Student: The target is the flagellum biosynthesis protein FlbT from a Rhodospirillales bacterium: MVPTWRKGTFMALLIHLKKGRKIIINGAVLENASGRTASFLMCNEAELLRGEDVLPPDDALTPAGRVYYALQCLYLFPDRRPVYAAAFDALIEAFGCAAPSTAPLVARIRAAVAEGRYYDALKTTRQLIQHEAWMASALAAQASCANGVPGHEHLAEAEAFD

The starting minibinder is: QLKYPVSEIIYLARLLAFRKNAPIRITFDGNTIRIELEWRDENGDIIIMIIEIRLGDNPRLRIRVYRRRAQ

Co-folded model of the target and the binder:
């Protein structure tokens, strides 16, 4: 339900942050270093992303992950938005070319970005990451069908994606 | 008929190779694209996956998996 201030009339937002969790507000990373849940009242508009929705740069290693990371930066850092928008444009175009089956998701992400709905674009791009992971896992599942005899190679034939 | 374009099958194979930290080899003999991946599973067994994409008027996808037991 965050953020809620995009309606043009700001309403204060109550934020609960469990111990050790992080939140990003206008590009500043805040971590709850106390031993208990902290609560904050956000009294004016800001670009906010909860730590569980943040993709660290070290985890942005797949094509869909790189799209998400560029979009995350585009959202969180409005002062640098043209730089991150250019990176996003290049990455989403390359992704769409590599994975045409994802065209409906790619189109939704691009439309949300074009309309300035960056948080909605991030949510849709998370679906793209989930789809990417599911496809890789489905392909890997072919390996679990192999029959094993100790000390021998085994042929297992599987029809996948057909 | 292939469910996915050839380029997307190659993309998925490269993604799997990345996730498994596996070497990948792609060759083409003029008719068939052959993709070979090799990695170790959780038991240390060697998994070899071979993805073959036959091109032409009747394209086909075939996936073969080999397992060699770890010592």

Where do they meet?

Tutor: The binder's first helix lies against the target's Leu61–Pro63, Ala98–Ser101 and helical Glu132–Ala140, while its fourth strand pairs with the target's tail. All structures and outcomes here are computed, with effects on binding inferred from how the modelled interfaces rate.

Student: What does L16S do? The binder's helical Leu16 rests on the target's Leu139 and Ala140.

Tutor: It ranks worse, with no dependable pose. Small, polar serine probably covers that hydrophobic patch poorly.

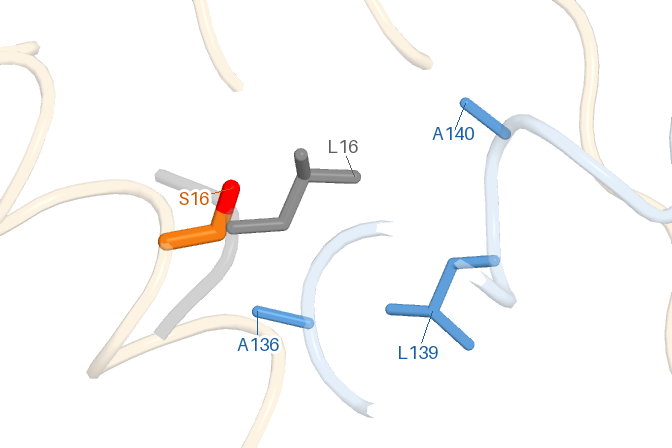
L16S beside Ala136, Leu139 and Ala140, with the old side chain gray, the new orange and target residues blue. These views use one predicted model apiece and draw its polar contacts as dashes; some don't hold up in repeat predictions, and the text doesn't count them.

Student: And E8I/M49Y/I63W? Helical Glu8 hydrogen-bonds to the target's Ser101; on the strands, Met49 touches its Leu139 and Ile63 its Gln142.

Tutor: This variant ranks far worse and cannot be placed reliably. Lost hydrogen bonds or crowding by the rings could be responsible.

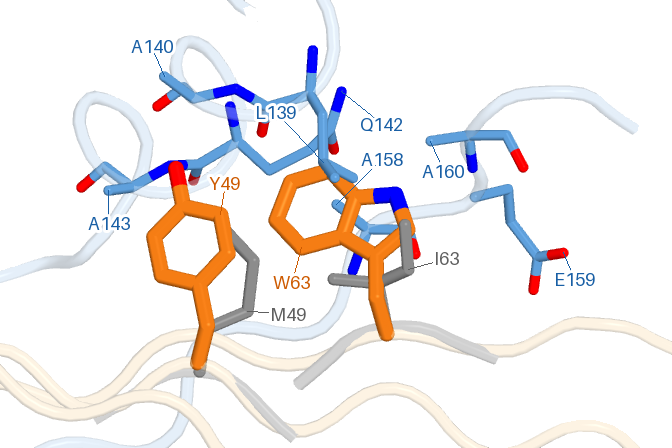
I63W and M49Y on the earlier pose, near Leu139, Gln142 and Ala143.

Student: What about Y4L/S7V/L15V? Loop residue Tyr4 contacts the target's Ser101, Met135 and Phe161, Ser7 grazes its Cys97 and Ala98, and Leu15 meets its Thr62, Glu132 and Ala136.

Tutor: It ranks better and becomes the parent sequence. Leu4 keeps Met135, Val7 reaches Pro100, and Val15 trades Thr62 for Pro63. The binder's Tyr11 also gains the target's Phe95. The helix may seat more snugly, though no single substitution can be credited.

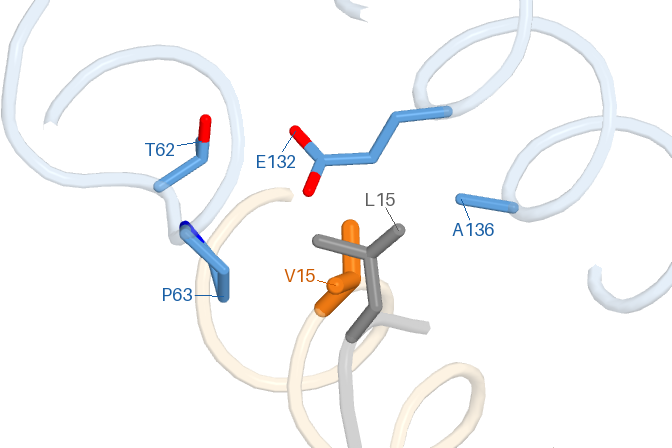
L15V among Thr62, Pro63, Glu132 and Ala136.

Student: I63V? Ile63 touches the target's Gln142 and now pairs its backbone with Ala156.

Tutor: The ranking hardly moves, so Ile63 stays. Valine loses that pairing but touches Gln142 and Ala143, perhaps an even trade.

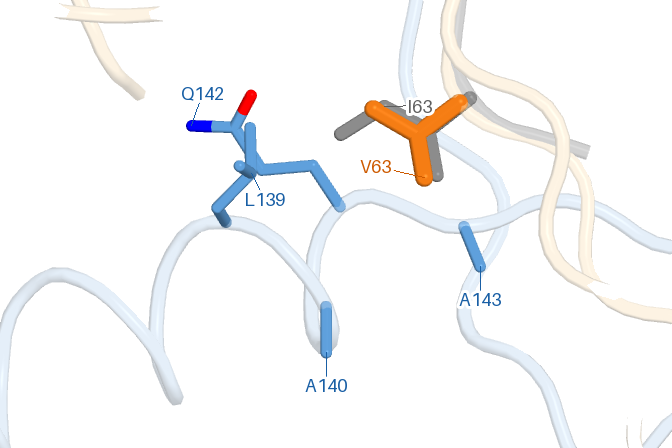
I63V near Gln142 and Ala143, with the old binder on the new pose.

Student: P5A changes a loop proline lying against the target's Pro100.

Tutor: That ranks worse. Alanine makes no lasting contact, and probably loosens a loop that proline stiffens.

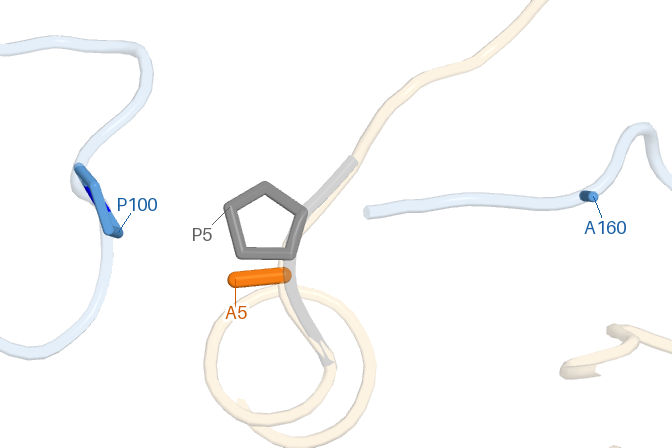
P5A with Pro100 and Ala160.

Student: How about E8R? Glu8 nestles against the target's Ala99–Ser101, hydrogen-bonding to Ser101's backbone and side chain.

Tutor: Far worse, and the pose becomes uncertain. Glutamate's carboxylate accepts hydrogen bonds, a job that longer, positive arginine is unlikely to take over.

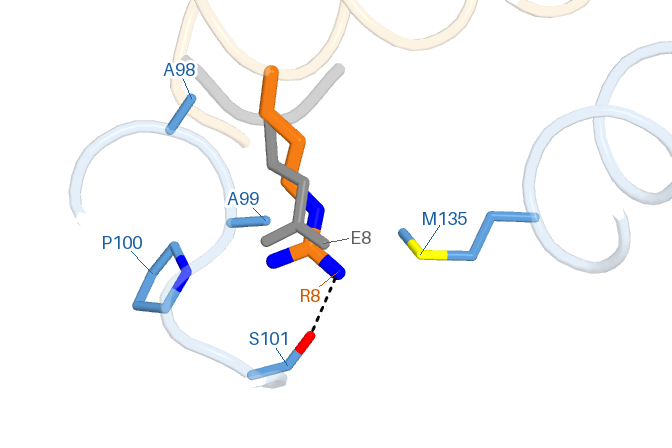
E8R beside Ala99, Pro100 and Ser101.

Student: L16I/R54I/I63H? Leu16 covers the target's Leu139 and Ala140, strand residue Arg54 brushes its Phe161, and Ile63 meets its Gln142.

Tutor: It ranks about level, leaving the parent sequence in place. Ile16 adds Ala136, Ile54 makes no stable contact, and His63 touches Gln142 and Ala143 without the backbone pairing. Isoleucine plausibly preserves the hydrophobic cover that serine lacks.

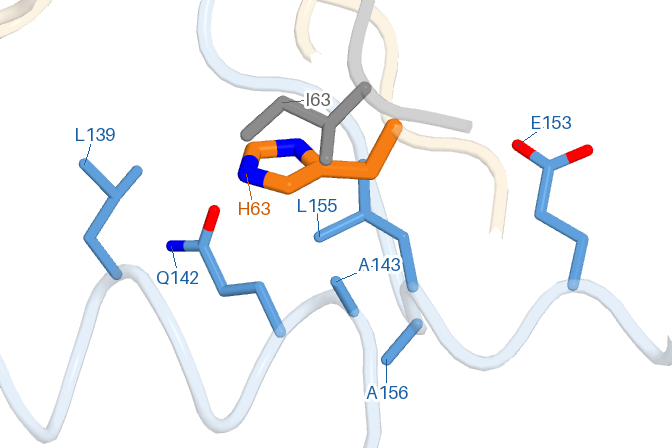
I63H near Leu139, Gln142 and Ala143.

Student: Take E8L/Y11I/V65L. Glu8 holds the target's Ser101; helical Tyr11 sits among its Pro63, Phe95, Ala98 and Ala99, hydrogen-bonding to Glu132; strand residue Val65 touches its Ala143.

Tutor: The result ranks far worse, without a trustworthy pose. Removing two hydrogen-bonding side chains is a likely cause, though Leu65 may contribute.

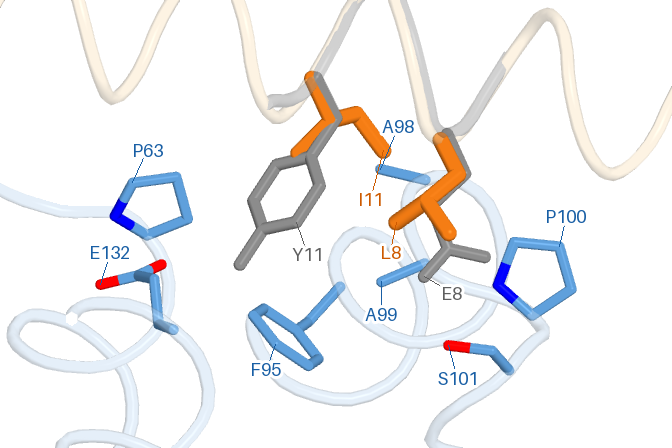
E8L and Y11I on the earlier pose, near Phe95, Ser101 and Glu132.

Student: K3P/P5S/V15L? Loop residue Lys3 skims the target's Glu159, Pro5 meets its Pro100, and Val15 its Pro63, Glu132 and Ala136.

Tutor: No convincing pose emerges, and it ranks far worse. The starting design docks with Leu15, so I suspect the altered loop or the combination.

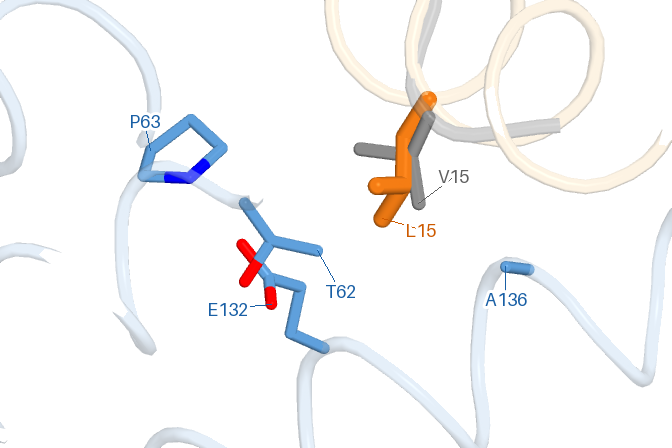
V15L among Thr62, Pro63, Glu132 and Ala136.

Student: What of V7L/V15P/I53F? Val7 touches the target's Pro100, Val15 the same three residues, and strand residue Ile53 its Phe161.

Tutor: It ranks far worse, its placement unresolved. Proline lacks a backbone amide hydrogen and may kink the helix, although the substitutions cannot be separated.

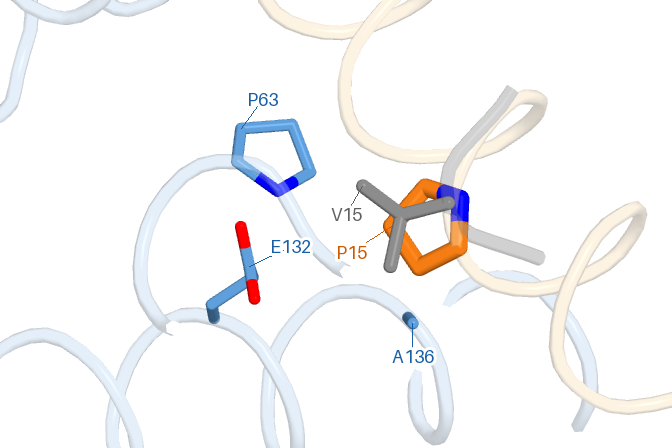
V15P on the earlier pose, near Pro63, Glu132 and Ala136.

Student: Y11K replaces the ring beside the target's Phe95 and the hydroxyl bonded to its Glu132.

Tutor: This ranks far worse, with no settled pose. Lysine could in principle pair with Glu132, but probably cannot fill the largely nonpolar pocket as a ring does.

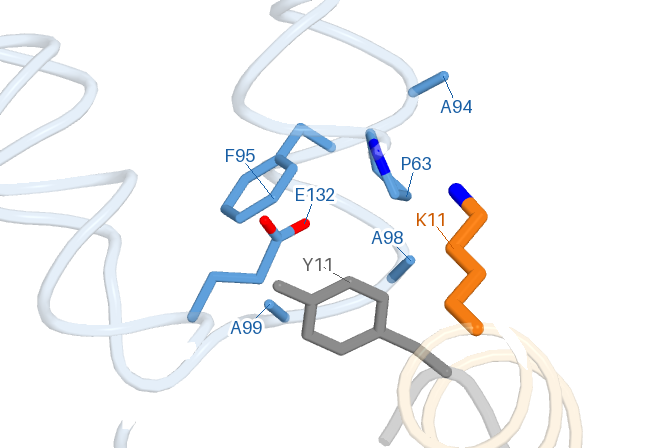
Y11K among Pro63, Phe95, Ala98 and Glu132.

Student: And Y11D, in that same pocket?

Tutor: Also far worse, and again the docking is doubtful. Short aspartate would bring negative charge near the target's Glu132. With both charges faring badly, losing tyrosine itself seems the shared problem.

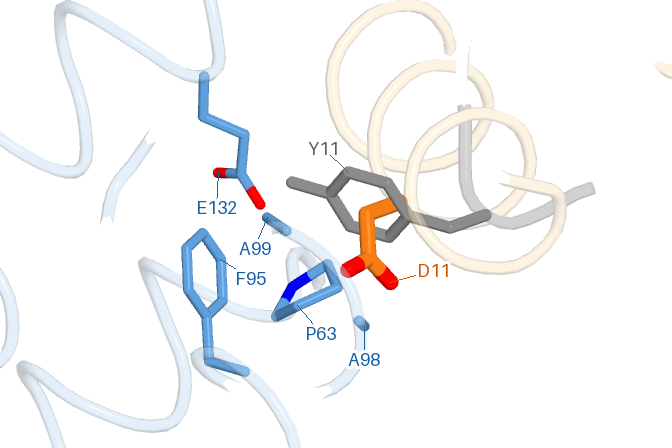
Y11D among Pro63, Phe95, Ala99 and Glu132.

Student: R54V? Arg54 only just reaches the target's Phe161.

Tutor: The ranking is essentially unchanged, and Arg54 remains. Valine has no consistent partner, suggesting that this position contributes little in this pose.

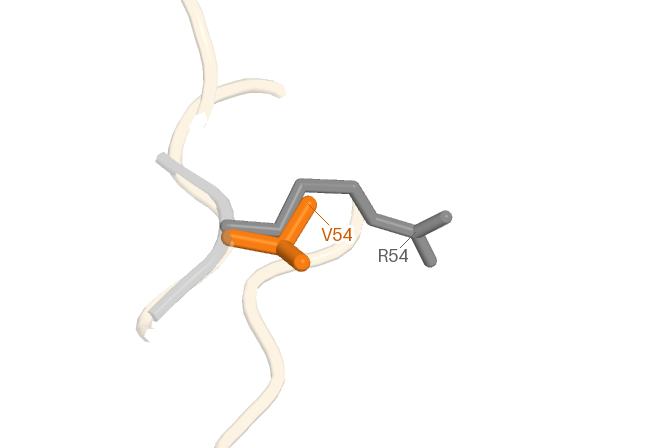
R54V with the old binder on the new pose and no target residue near enough to draw.

Student: L4Q/L12M/I63T? Leu4 and helical Leu12 both touch the target's Met135, and Ile63 its Gln142.

Tutor: That combination ranks worse. Met12 keeps Met135 and adds Leu139, but Gln4 disengages, and Thr63 merely grazes the target, losing the backbone pairing. Reduced nonpolar packing may outweigh the gain.

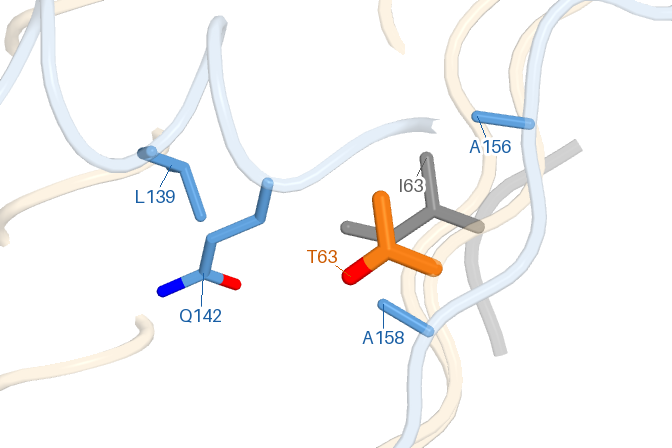
I63T near Leu139, Gln142 and Ala156.

Student: L4F/V6M/R19E? Leu4 meets the target's Met135; in the helix, Val6 touches its Phe161 and Arg19 its Ala133.

Tutor: Worse than the parent sequence. Phe4 moves to Ala138, Leu139 and Gln142, while Met6 and Glu19 lose steady contact. Those losses possibly exceed what the ring adds.

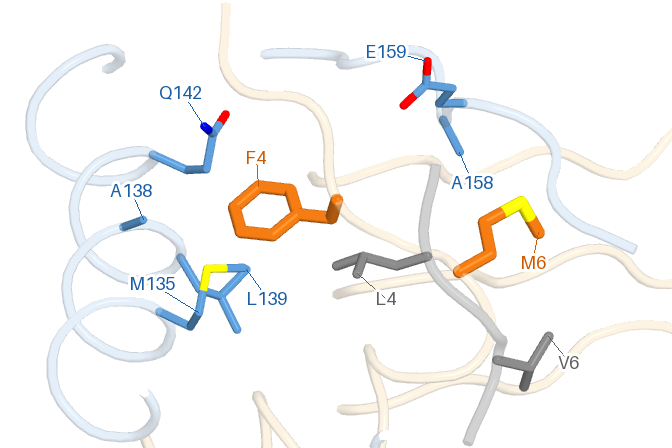
L4F and V6M near Met135, Leu139 and Gln142, with the old binder on the new pose.

Student: V7L/I53L/R67M? Val7 lies on the target's Pro100, Ile53 on its Phe161, and strand residue Arg67 pairs with its Gly151 backbone.

Tutor: This one ranks worse. Met67 keeps the pairing and adds Asn147, but Leu7 scarcely reaches Ala98 and Leu53 loses hold. Leucine branches farther from the backbone, which may fit these spots less well.

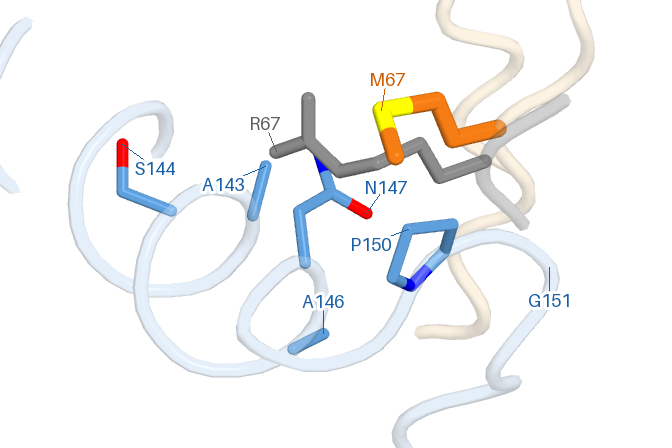
R67M near Asn147, Pro150 and Gly151.

Student: K20Y? Helical Lys20 has no regular contact with the target.

Tutor: It ranks far better and becomes the parent sequence. Tyr20 has no regular contact either, but the pose shifts: the binder's Ile9 gains the target's Leu139, Leu16 trades Leu139 for Ala136, and Arg19 hydrogen-bonds to Ala133's backbone. The effect appears indirect, and the contacts don't explain how tyrosine causes it.

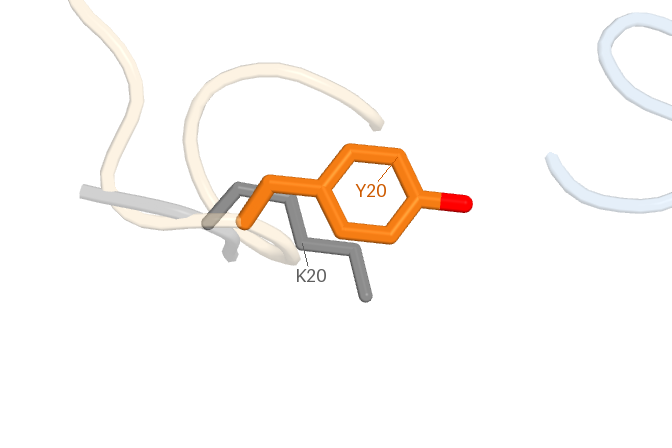
K20Y with the old binder on the new pose and no target residue near enough to draw.

Student: Which design ranks highest overall?

Tutor: That one, carrying Y4L/S7V/L15V/K20Y: QLKLPVVEIIYLARVLAFRYNAPIRITFDGNTIRIELEWRDENGDIIIMIIEIRLGDNPRLRIRVYRRRAQ

It ranks far better than the start, with a confidently predicted interface.

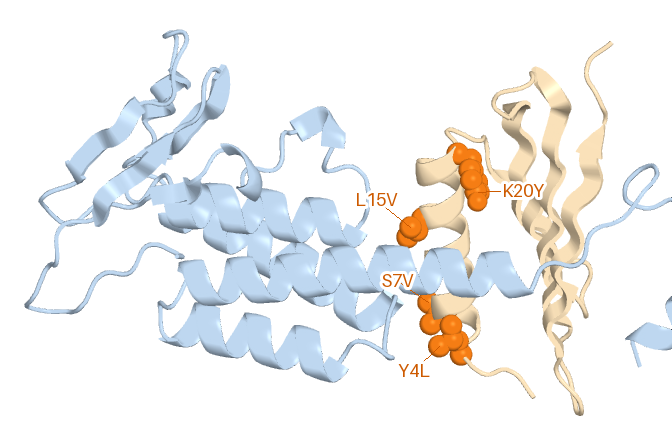
The final complex, with the target pale blue, the binder pale orange and changed side chains as orange spheres.

Student: So what does this target want?

Tutor: The predictions favor a helix anchored by glutamate at binder position 8, bonded to the target's Ser101, and tyrosine at 11, filling the pocket by Phe95 and bonding to Glu132. They favor aliphatic side chains at 9, 12, 15 and 16 against the target's Glu132–Ala140 helix, valine at 7 against its Pro100, and Arg19 bonding to its Ala133 and Ser137. Pro5 and Tyr20 are favored too, despite making no direct contact in the final pose.

The binder's fourth strand adds backbone pairing with the target's Ser144 and Ala146, and salt bridges from Arg62 and Arg64 to its Glu153. That region's partners vary between models, so they are less certain.

The predictions argue against replacing Glu8 or Tyr11, putting serine at 16 or alanine at 5 and, more tentatively, introducing proline mid-helix.